# Tuning a minibinder against a DUF5667 domain-containing protein

Target, a DUF5667 domain-containing protein from an Acidobacteriota bacterium: MTIITPLCLFGQDKNQPSAAEEAVKASLTDQEWALVDKEGNPVKRVRKLLDIAAYRLGQAQMFTAREQYSEASSLLESYTTIISYTMDLIDRLPENERKRQRSAYKEFDVQVRKQLQTLQELKRNLPVDNQAIENALFTAQRLRIIALNRFSGAEIIKVPEEKP

Starting binder: NSSSSSAFARALRQLLRLARALAEDADDDDDDDDNVTADDYLELFLIFLAALIKQAKKAGASSEDIQFFIREAISALKEFKKKLKKKQ

The two are predicted to dock like this:
């Protein structure tokens, strides 16, 4: 008796690009993706992704200072996509890479926590109710707290509840 | 107040365990070069300390228990900072 499942969760999906991977490829240049894809060490791959995310924030600051809010918003959407993919990448590391997975969660919390100050500044300088900055700040806060808790092995800080 | 003493003892052991794990992580000479600096490790320690104090207070730890916890945490911090200086 076979039960139909949407997208098989067994090994056959390991070789297909996920929706998250397709989204991040659309957010990266071909050169950036090639650097990420070539990196076999998961901690270094996480670092490259977080460096690209930091670059997007720097560009968003520049466009915000020029009052080019649509461009800043697009960069913040890219930032959110990149950090979300990065967290998904860490979550999917196989069990034989548990030490590297723990180290990657640490790197994620440390680096994203440093970016929160920039995100707060952008929120102050963008028009009120800008969805891209609200989503970026919430996602960064939530994901880095999840990463911190997973690194520590306990719920050190309560994870903010997602708003629908 | 034995249930609050038990929660306090667990929080202290967890802090010392986390401090040791952070020191070992910082001293790891694995090929995985990370961007986590000595100041970053210190900030992580302080985040853990603040969270564990909050948990101990919620569990009903007395002011005397919290003061003892802080003294033990300062001692652990001094040892942790010595290990961070060796890492440079």
């Amino acid at each position: 008796m076979t039960i139909i499942t949407p997208l098989c969760l067994f090994g056959q999906d390991k070789n297909q690009p996920s929706a998250a991977e397709e989204a991040v490829k659309a957010s990266l240049t071909d050169q950036e993706w090639a650097l990420v894809d070539k990196e076999g060490n998961p901690v270094k791959r996480v670092r490259k992704l977080l460096d690209i995310a930091a670059y997007r924030l720097g560009q968003a600051q520049m466009f915000t200072a020029r009052e080019q809010y649509s461009e800043a918003s697009s960069l913040l959407e890219s930032y959110t996509t990149i950090i979300s993919y990065t967290m998904d990448l860490i979550d999917r590391l196989p069990e034989n890479e548990r030490k590297r997975q723990r180290s990657a969660y640490k790197e994620f919390d440390v680096q994203v926590r440093k970016q929160l100050q920039t995100l707060q500044e952008l929120k102050r300088n963008l028009p009120v109710d800008n969805q891209a900055i609200e989503n970026a700040l919430f996602t960064a806060q939530r994901l880095r707290i999840i990463a911190l808790n997973r690194f520590s092995g306990a719920e050190i800080i309560k994870v903010p509840e997602e708003k629908p | 107040n034995s249930s609050s003493s038990s929660a306090f003892a667990r929080a202290l052991r967890q802090l010392l365990r986390l401090a040791r794990a952070l020191a070992e992580d910082a001293d790891d000479d694995d090929d995985d070069d990370d961007n986590v600096t000595a100041d970053d490790y210190l900030e992580l320690f302080l985040i853990f300390l603040a969270a564990l104090i909050k948990q101990a207070k919620k569990a009903g730890a007395s002011s005397e228990d919290i003061q003892f916890f802080i003294r033990e945490a300062i001692s652990a911090l001094k040892e942790f900072k010595k290990k961070l200086k060796k890492k440079q």

All structures and binding changes here are computed predictions, not laboratory measurements.

## 1. L to M at position 22

Relative to the reference (the best design so far), would L to M at position 22 be expected to raise or lower binding?

Prediction: Lower it, most likely. L22, in the binder's first helix, rests against target F151. Methionine keeps that contact, so the cost may lie in its shape or greater flexibility.

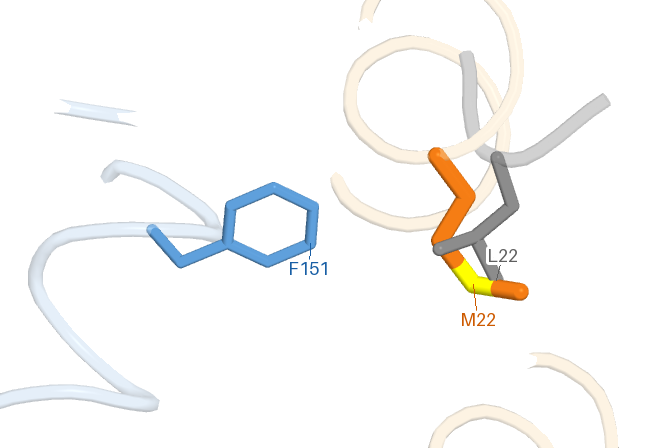
L to M at position 22 beside target F151, with the old side chain gray, the new one orange and target residues blue. Only one of the repeated predictions is pictured each time, with dashes for its possible hydrogen bonds; some don't hold up in repeat predictions, and the text doesn't count them.

## 2. I to E at position 47

What is the call on I to E at position 47: keep, cut, or indifferent?

Prediction: Cut; binding worsens. I47, in the binder's second helix, lies against target R113, while glutamate forms salt bridges with target R113 and R144. Nearby, binder F48 trades target F151 for I157. Charge pairing apparently fails to replace the nonpolar packing.

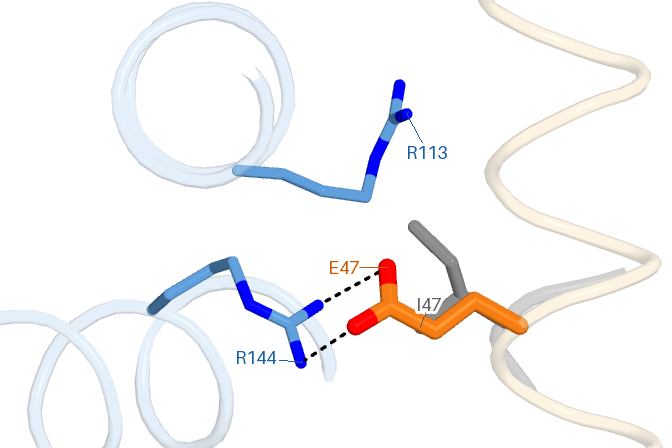
I to E at position 47 with target R113 and R144, the old binder laid onto the new pose.

## 3. L to Y at position 22

True or false: L to Y at position 22 would cost the binder some predicted binding.

Prediction: True, and the loss is large. Leucine touches target F151, but this variant cannot be placed reliably, so its contacts are unknown. The ring may be too bulky for the site.

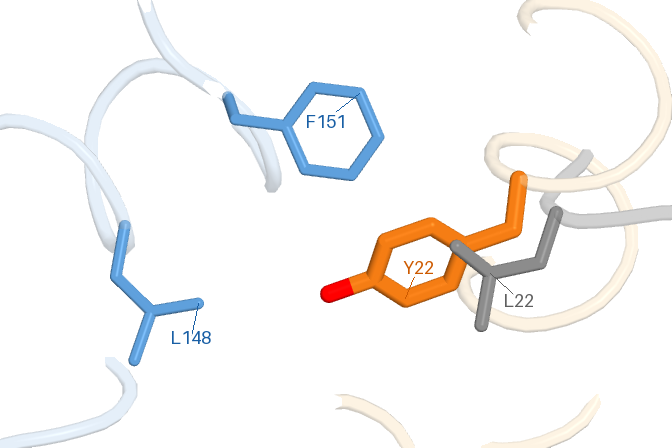
L to Y at position 22, with target L148 and F151.

## 4. D to Y at position 32

A quick check on D to Y at position 32: gain, loss, or wash?

Prediction: Wash. D32, in the binder's loop, hydrogen-bonds to target N41 and pairs with target R100. Tyrosine gives up both and leans on target S103, which perhaps compensates. The reference keeps D32.

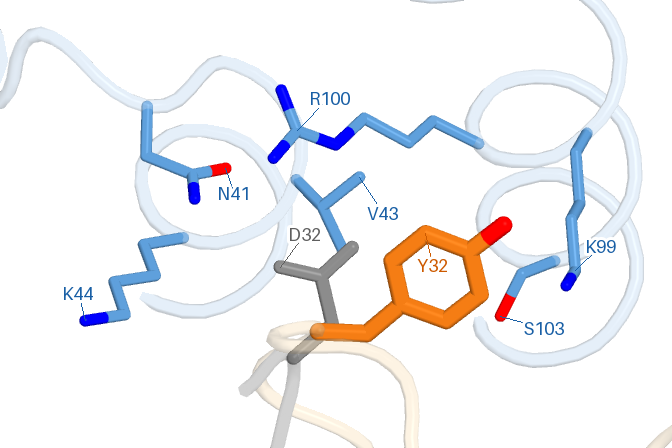
D to Y at position 32, with target residues including N41, R100 and S103.

## 5. D to E at position 28

Is D to E at position 28 likely to strengthen binding?

Prediction: No, probably neutral. Either acid reaches from the loop to form a salt bridge with target K99, so the extra length seems unimportant. Aspartate stays.

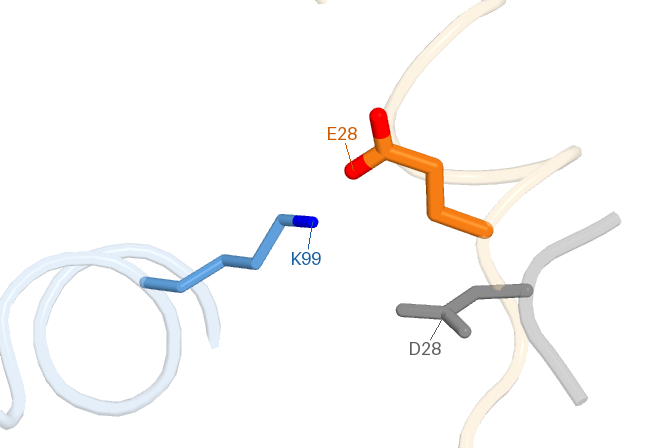
D to E at position 28, with target K99.

## 6. L to I at position 22

How would binding shift if the binder took on L to I at position 22?

Prediction: It would likely weaken. Isoleucine still meets target F151, and binder L52 picks up target I156. With methionine and tyrosine also faring worse, the site appears to prefer leucine's particular shape.

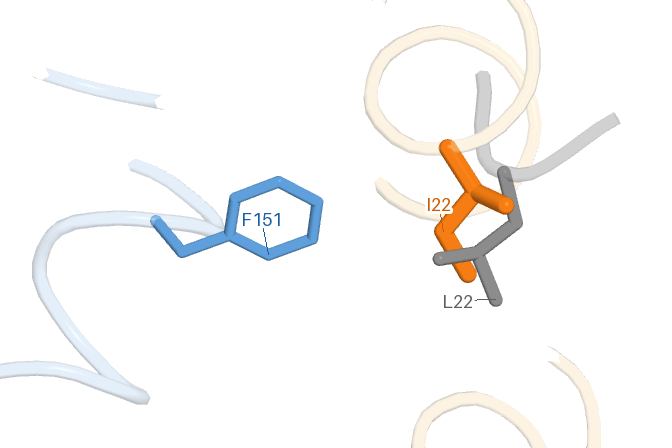
L to I at position 22, with target F151.

## 7. D to P at position 33

Would D to P at position 33 be expected to raise or lower binding?

Prediction: Lower it sharply, most likely. Binder D33 makes a backbone hydrogen bond with target R47, whereas the variant yields no dependable pose. Proline restricts the backbone and lacks an amide hydrogen, so it may distort the loop.

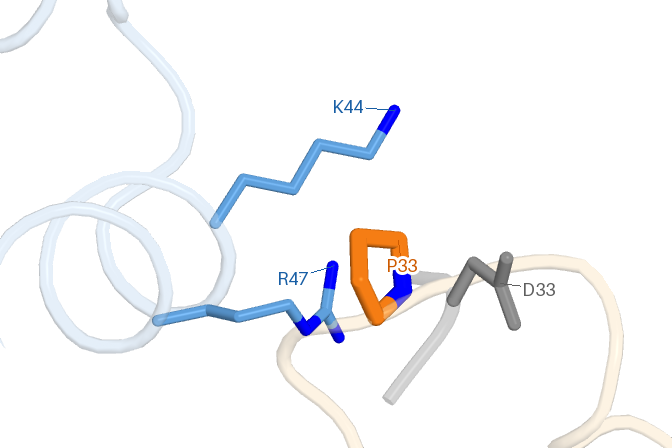
D to P at position 33 with target K44 and R47, the variant laid onto the earlier design's pose.

## 8. A to I at position 21

Keep, cut, or indifferent: A to I at position 21?

Prediction: Keep; binding improves. In the first helix, alanine only grazes target R102. Isoleucine reaches target F151, and binder L44, F48 and L52 gain contacts with target K106, I157 and I156, respectively. The larger nonpolar side chain plausibly fills spare room. This variant becomes the reference.

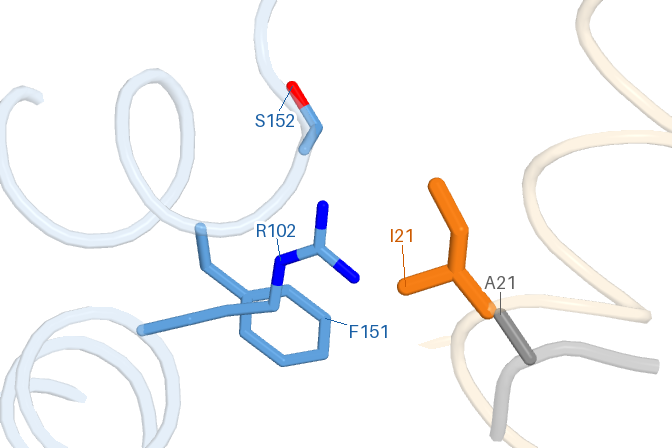
A to I at position 21, with target R102, F151 and S152.

## 9. F to L at position 48

True or false: F to L at position 48 would cost some predicted binding.

Prediction: False; binding is about the same. F48, in the binder's second helix, covers target L148, S152, I156 and I157. Leucine holds all but I157, while binder L44 shifts from target K106 and V110 to L148 and F151. A smaller nonpolar residue seems adequate, though the reference retains F48.

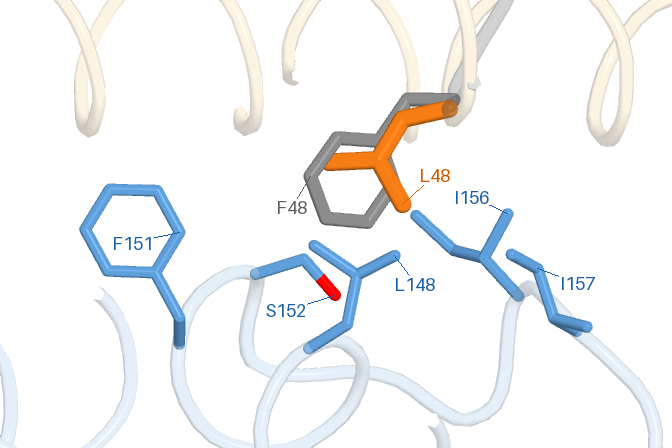
F to L at position 48, with target L148, F151, S152, I156 and I157.

## 10. F to H at position 48

Is F to H at position 48 a gain, a loss, or a wash?

Prediction: Loss. Histidine hydrogen-bonds to target S152 and still touches I156, but lets go of L148 and I157. Binder L52 also loses target I156. Since leucine is tolerated, the likely problem is polarity on a largely hydrophobic patch.

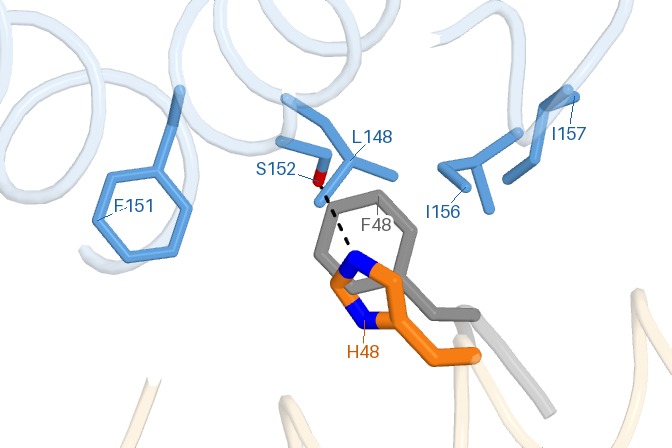
F to H at position 48, with target L148, F151, S152, I156 and I157.

## 11. N to H at position 35

Is N to H at position 35 likely to strengthen binding?

Prediction: No, probably neutral. N35, in the binder's loop, sits against target R47. Histidine hardly reaches it, while binder D32 gains a hydrogen bond to target N41. These small changes may offset each other, and the mutation is not adopted.

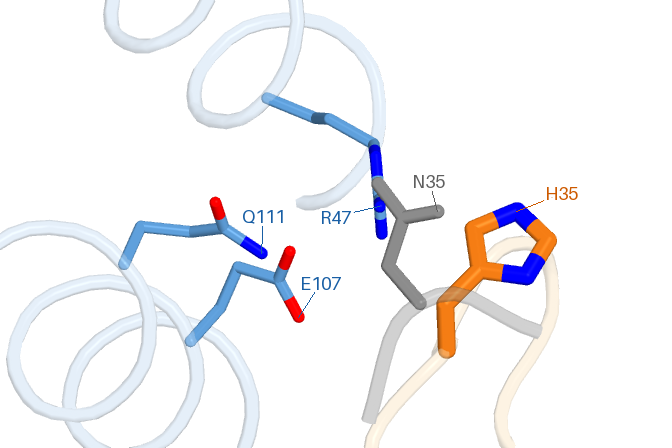
N to H at position 35, with target R47, E107 and Q111.

## 12. N to D at position 35

How would binding shift with N to D at position 35?

Prediction: It would probably not shift. Aspartate stays against target R47 and adds a salt bridge to it, but also brings negative charge near target E107. Attraction and repulsion may cancel. Asparagine stays.

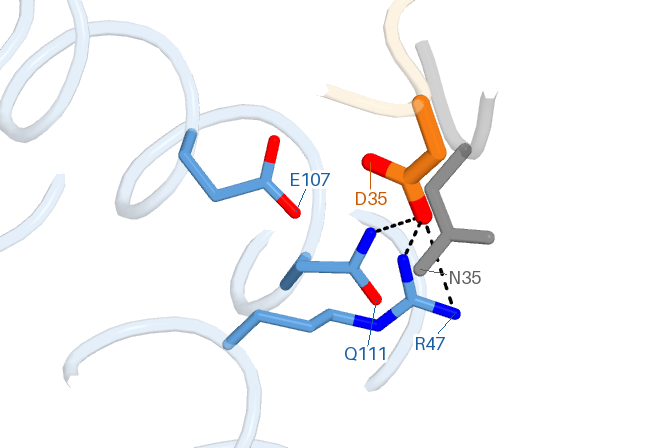
N to D at position 35, with target R47, E107 and Q111.

## 13. L to F at position 44

Relative to the reference, should L to F at position 44 raise or lower binding?

Prediction: Raise it, most likely. From the second helix, leucine contacts target K106 and V110. Phenylalanine keeps both and adds target D109, L148 and F151, while the binder's loop gains contacts too. The broader packing seems to outweigh binder I21 leaving F151 and the loss of salt bridges to target R113 and K114. This variant is the new reference.

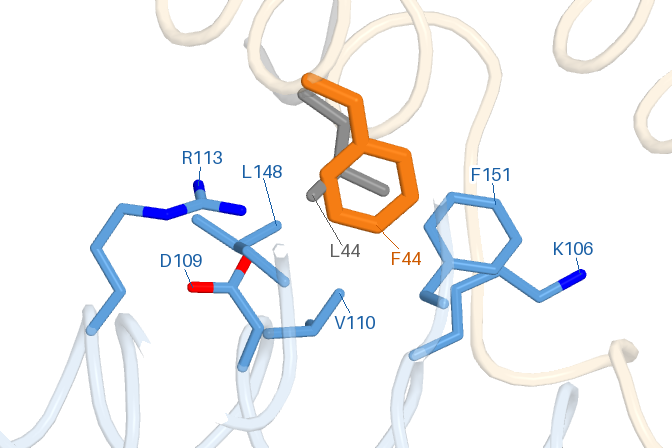
L to F at position 44, with target K106, D109, V110, R113, L148 and F151.

## 14. N to E at position 35

What is the call on N to E at position 35: keep, cut, or indifferent?

Prediction: Cut; binding worsens. In this reference, binder N35 hydrogen-bonds to target E107. Glutamate pairs with target R47 but replaces that bond with a like-charge encounter, and binder D32 loses contacts with target N41, V43 and R47. The histidine and aspartate variants come from a reference lacking the E107 bond, which may explain their milder outcomes.

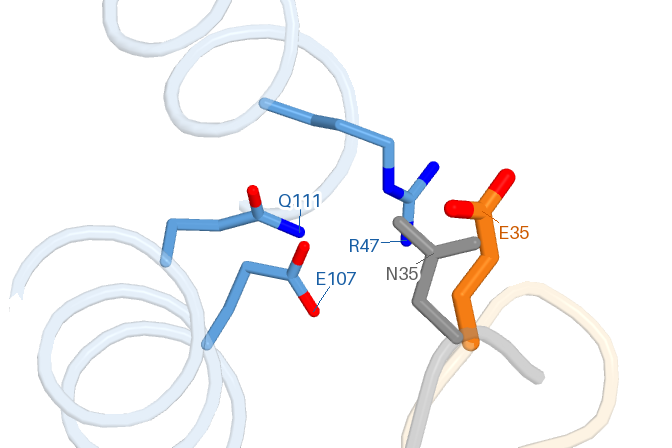
N to E at position 35, with target R47, E107 and Q111.

## 15. V to I at position 36

True or false: V to I at position 36 would cost some predicted binding.

Prediction: False; it gains binding. Valine in the loop touches target K106, and isoleucine extends to target V110 as well, although binder F44 loses target F151. The extra carbon probably makes for a closer fit. The mutation joins the reference.

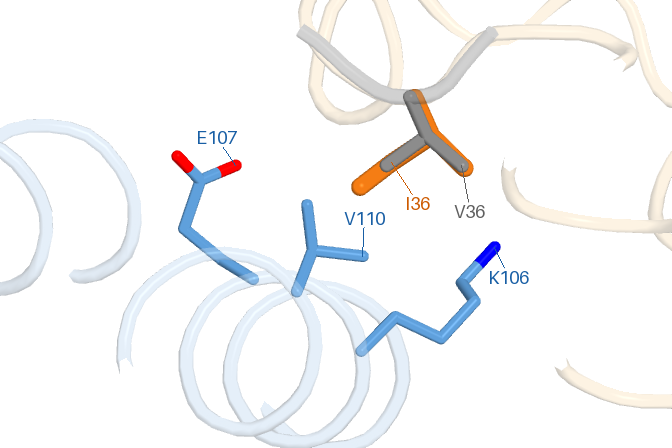
V to I at position 36, with target K106, E107 and V110.

## 16. Y to D at position 41

A quick check on Y to D at position 41: gain, loss, or wash?

Prediction: A large loss. Y41, in the binder's second helix, lies along target K106 and hydrogen-bonds to it. Aspartate offers only a salt bridge, and among other shifts binder D30 loses target K99. Lysine has a long nonpolar stem, and covering it may matter more than matching its charge.

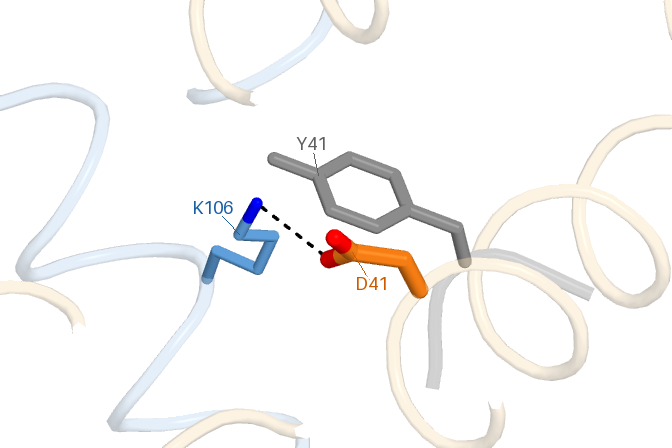
Y to D at position 41, with target K106.

## 17. A to V at position 26

Is A to V at position 26 likely to strengthen binding?

Prediction: No, probably neutral. Neither residue makes lasting contact with the target from this spot in the first helix, and shifts around target K99 and I156 have little apparent net effect. Alanine stays.

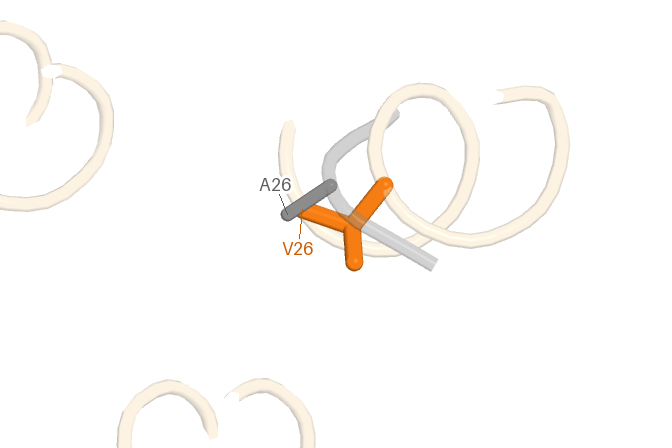
A to V at position 26, with no target residue close enough to draw.

## What this target wants

The best design carries A to I at position 21, L to F at position 44 and V to I at position 36. It is predicted to bind far better than the start, with a confidently modelled interface.

Final binder: NSSSSSAFARALRQLLRLARILAEDADDDDDDDDNITADDYLEFFLIFLAALIKQAKKAGASSEDIQFFIREAISALKEFKKKLKKKQ

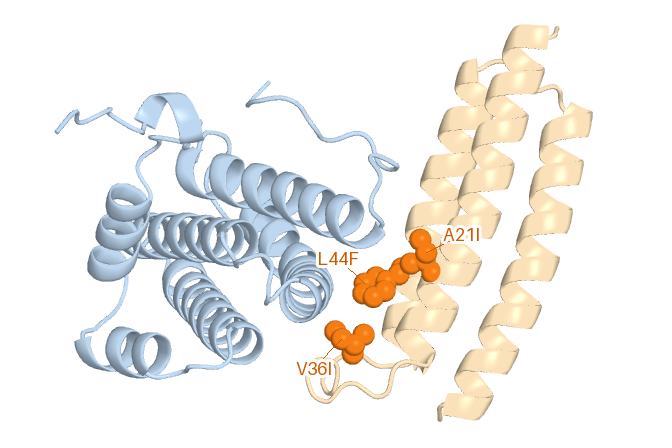
The final complex, with the target pale blue, the binder pale orange and the mutated side chains as orange spheres.

The predictions favor nonpolar packing on two neighboring target patches. Around target K106 and V110, they favor isoleucine at binder position 36, phenylalanine at 44 and tyrosine at 41, which supplies both a ring and a hydrogen bond. Around target L148, F151 and I156, they favor leucine at 22 and phenylalanine or leucine at 48, with isoleucine at 47 also covering target R113. Isoleucine is preferred to alanine at 21, although its contact with F151 does not persist in the final model.

The binder's acidic residues at 25, 28, 30 and 32 to 34 complement the target's R47, K99, R100, R102 and K106, with some tolerance for change at 28 and 32. The predictions argue against proline at 33, glutamate at 35, histidine at 48, reshaping the leucine at 22, and trading packing for a salt bridge at 41 or 47.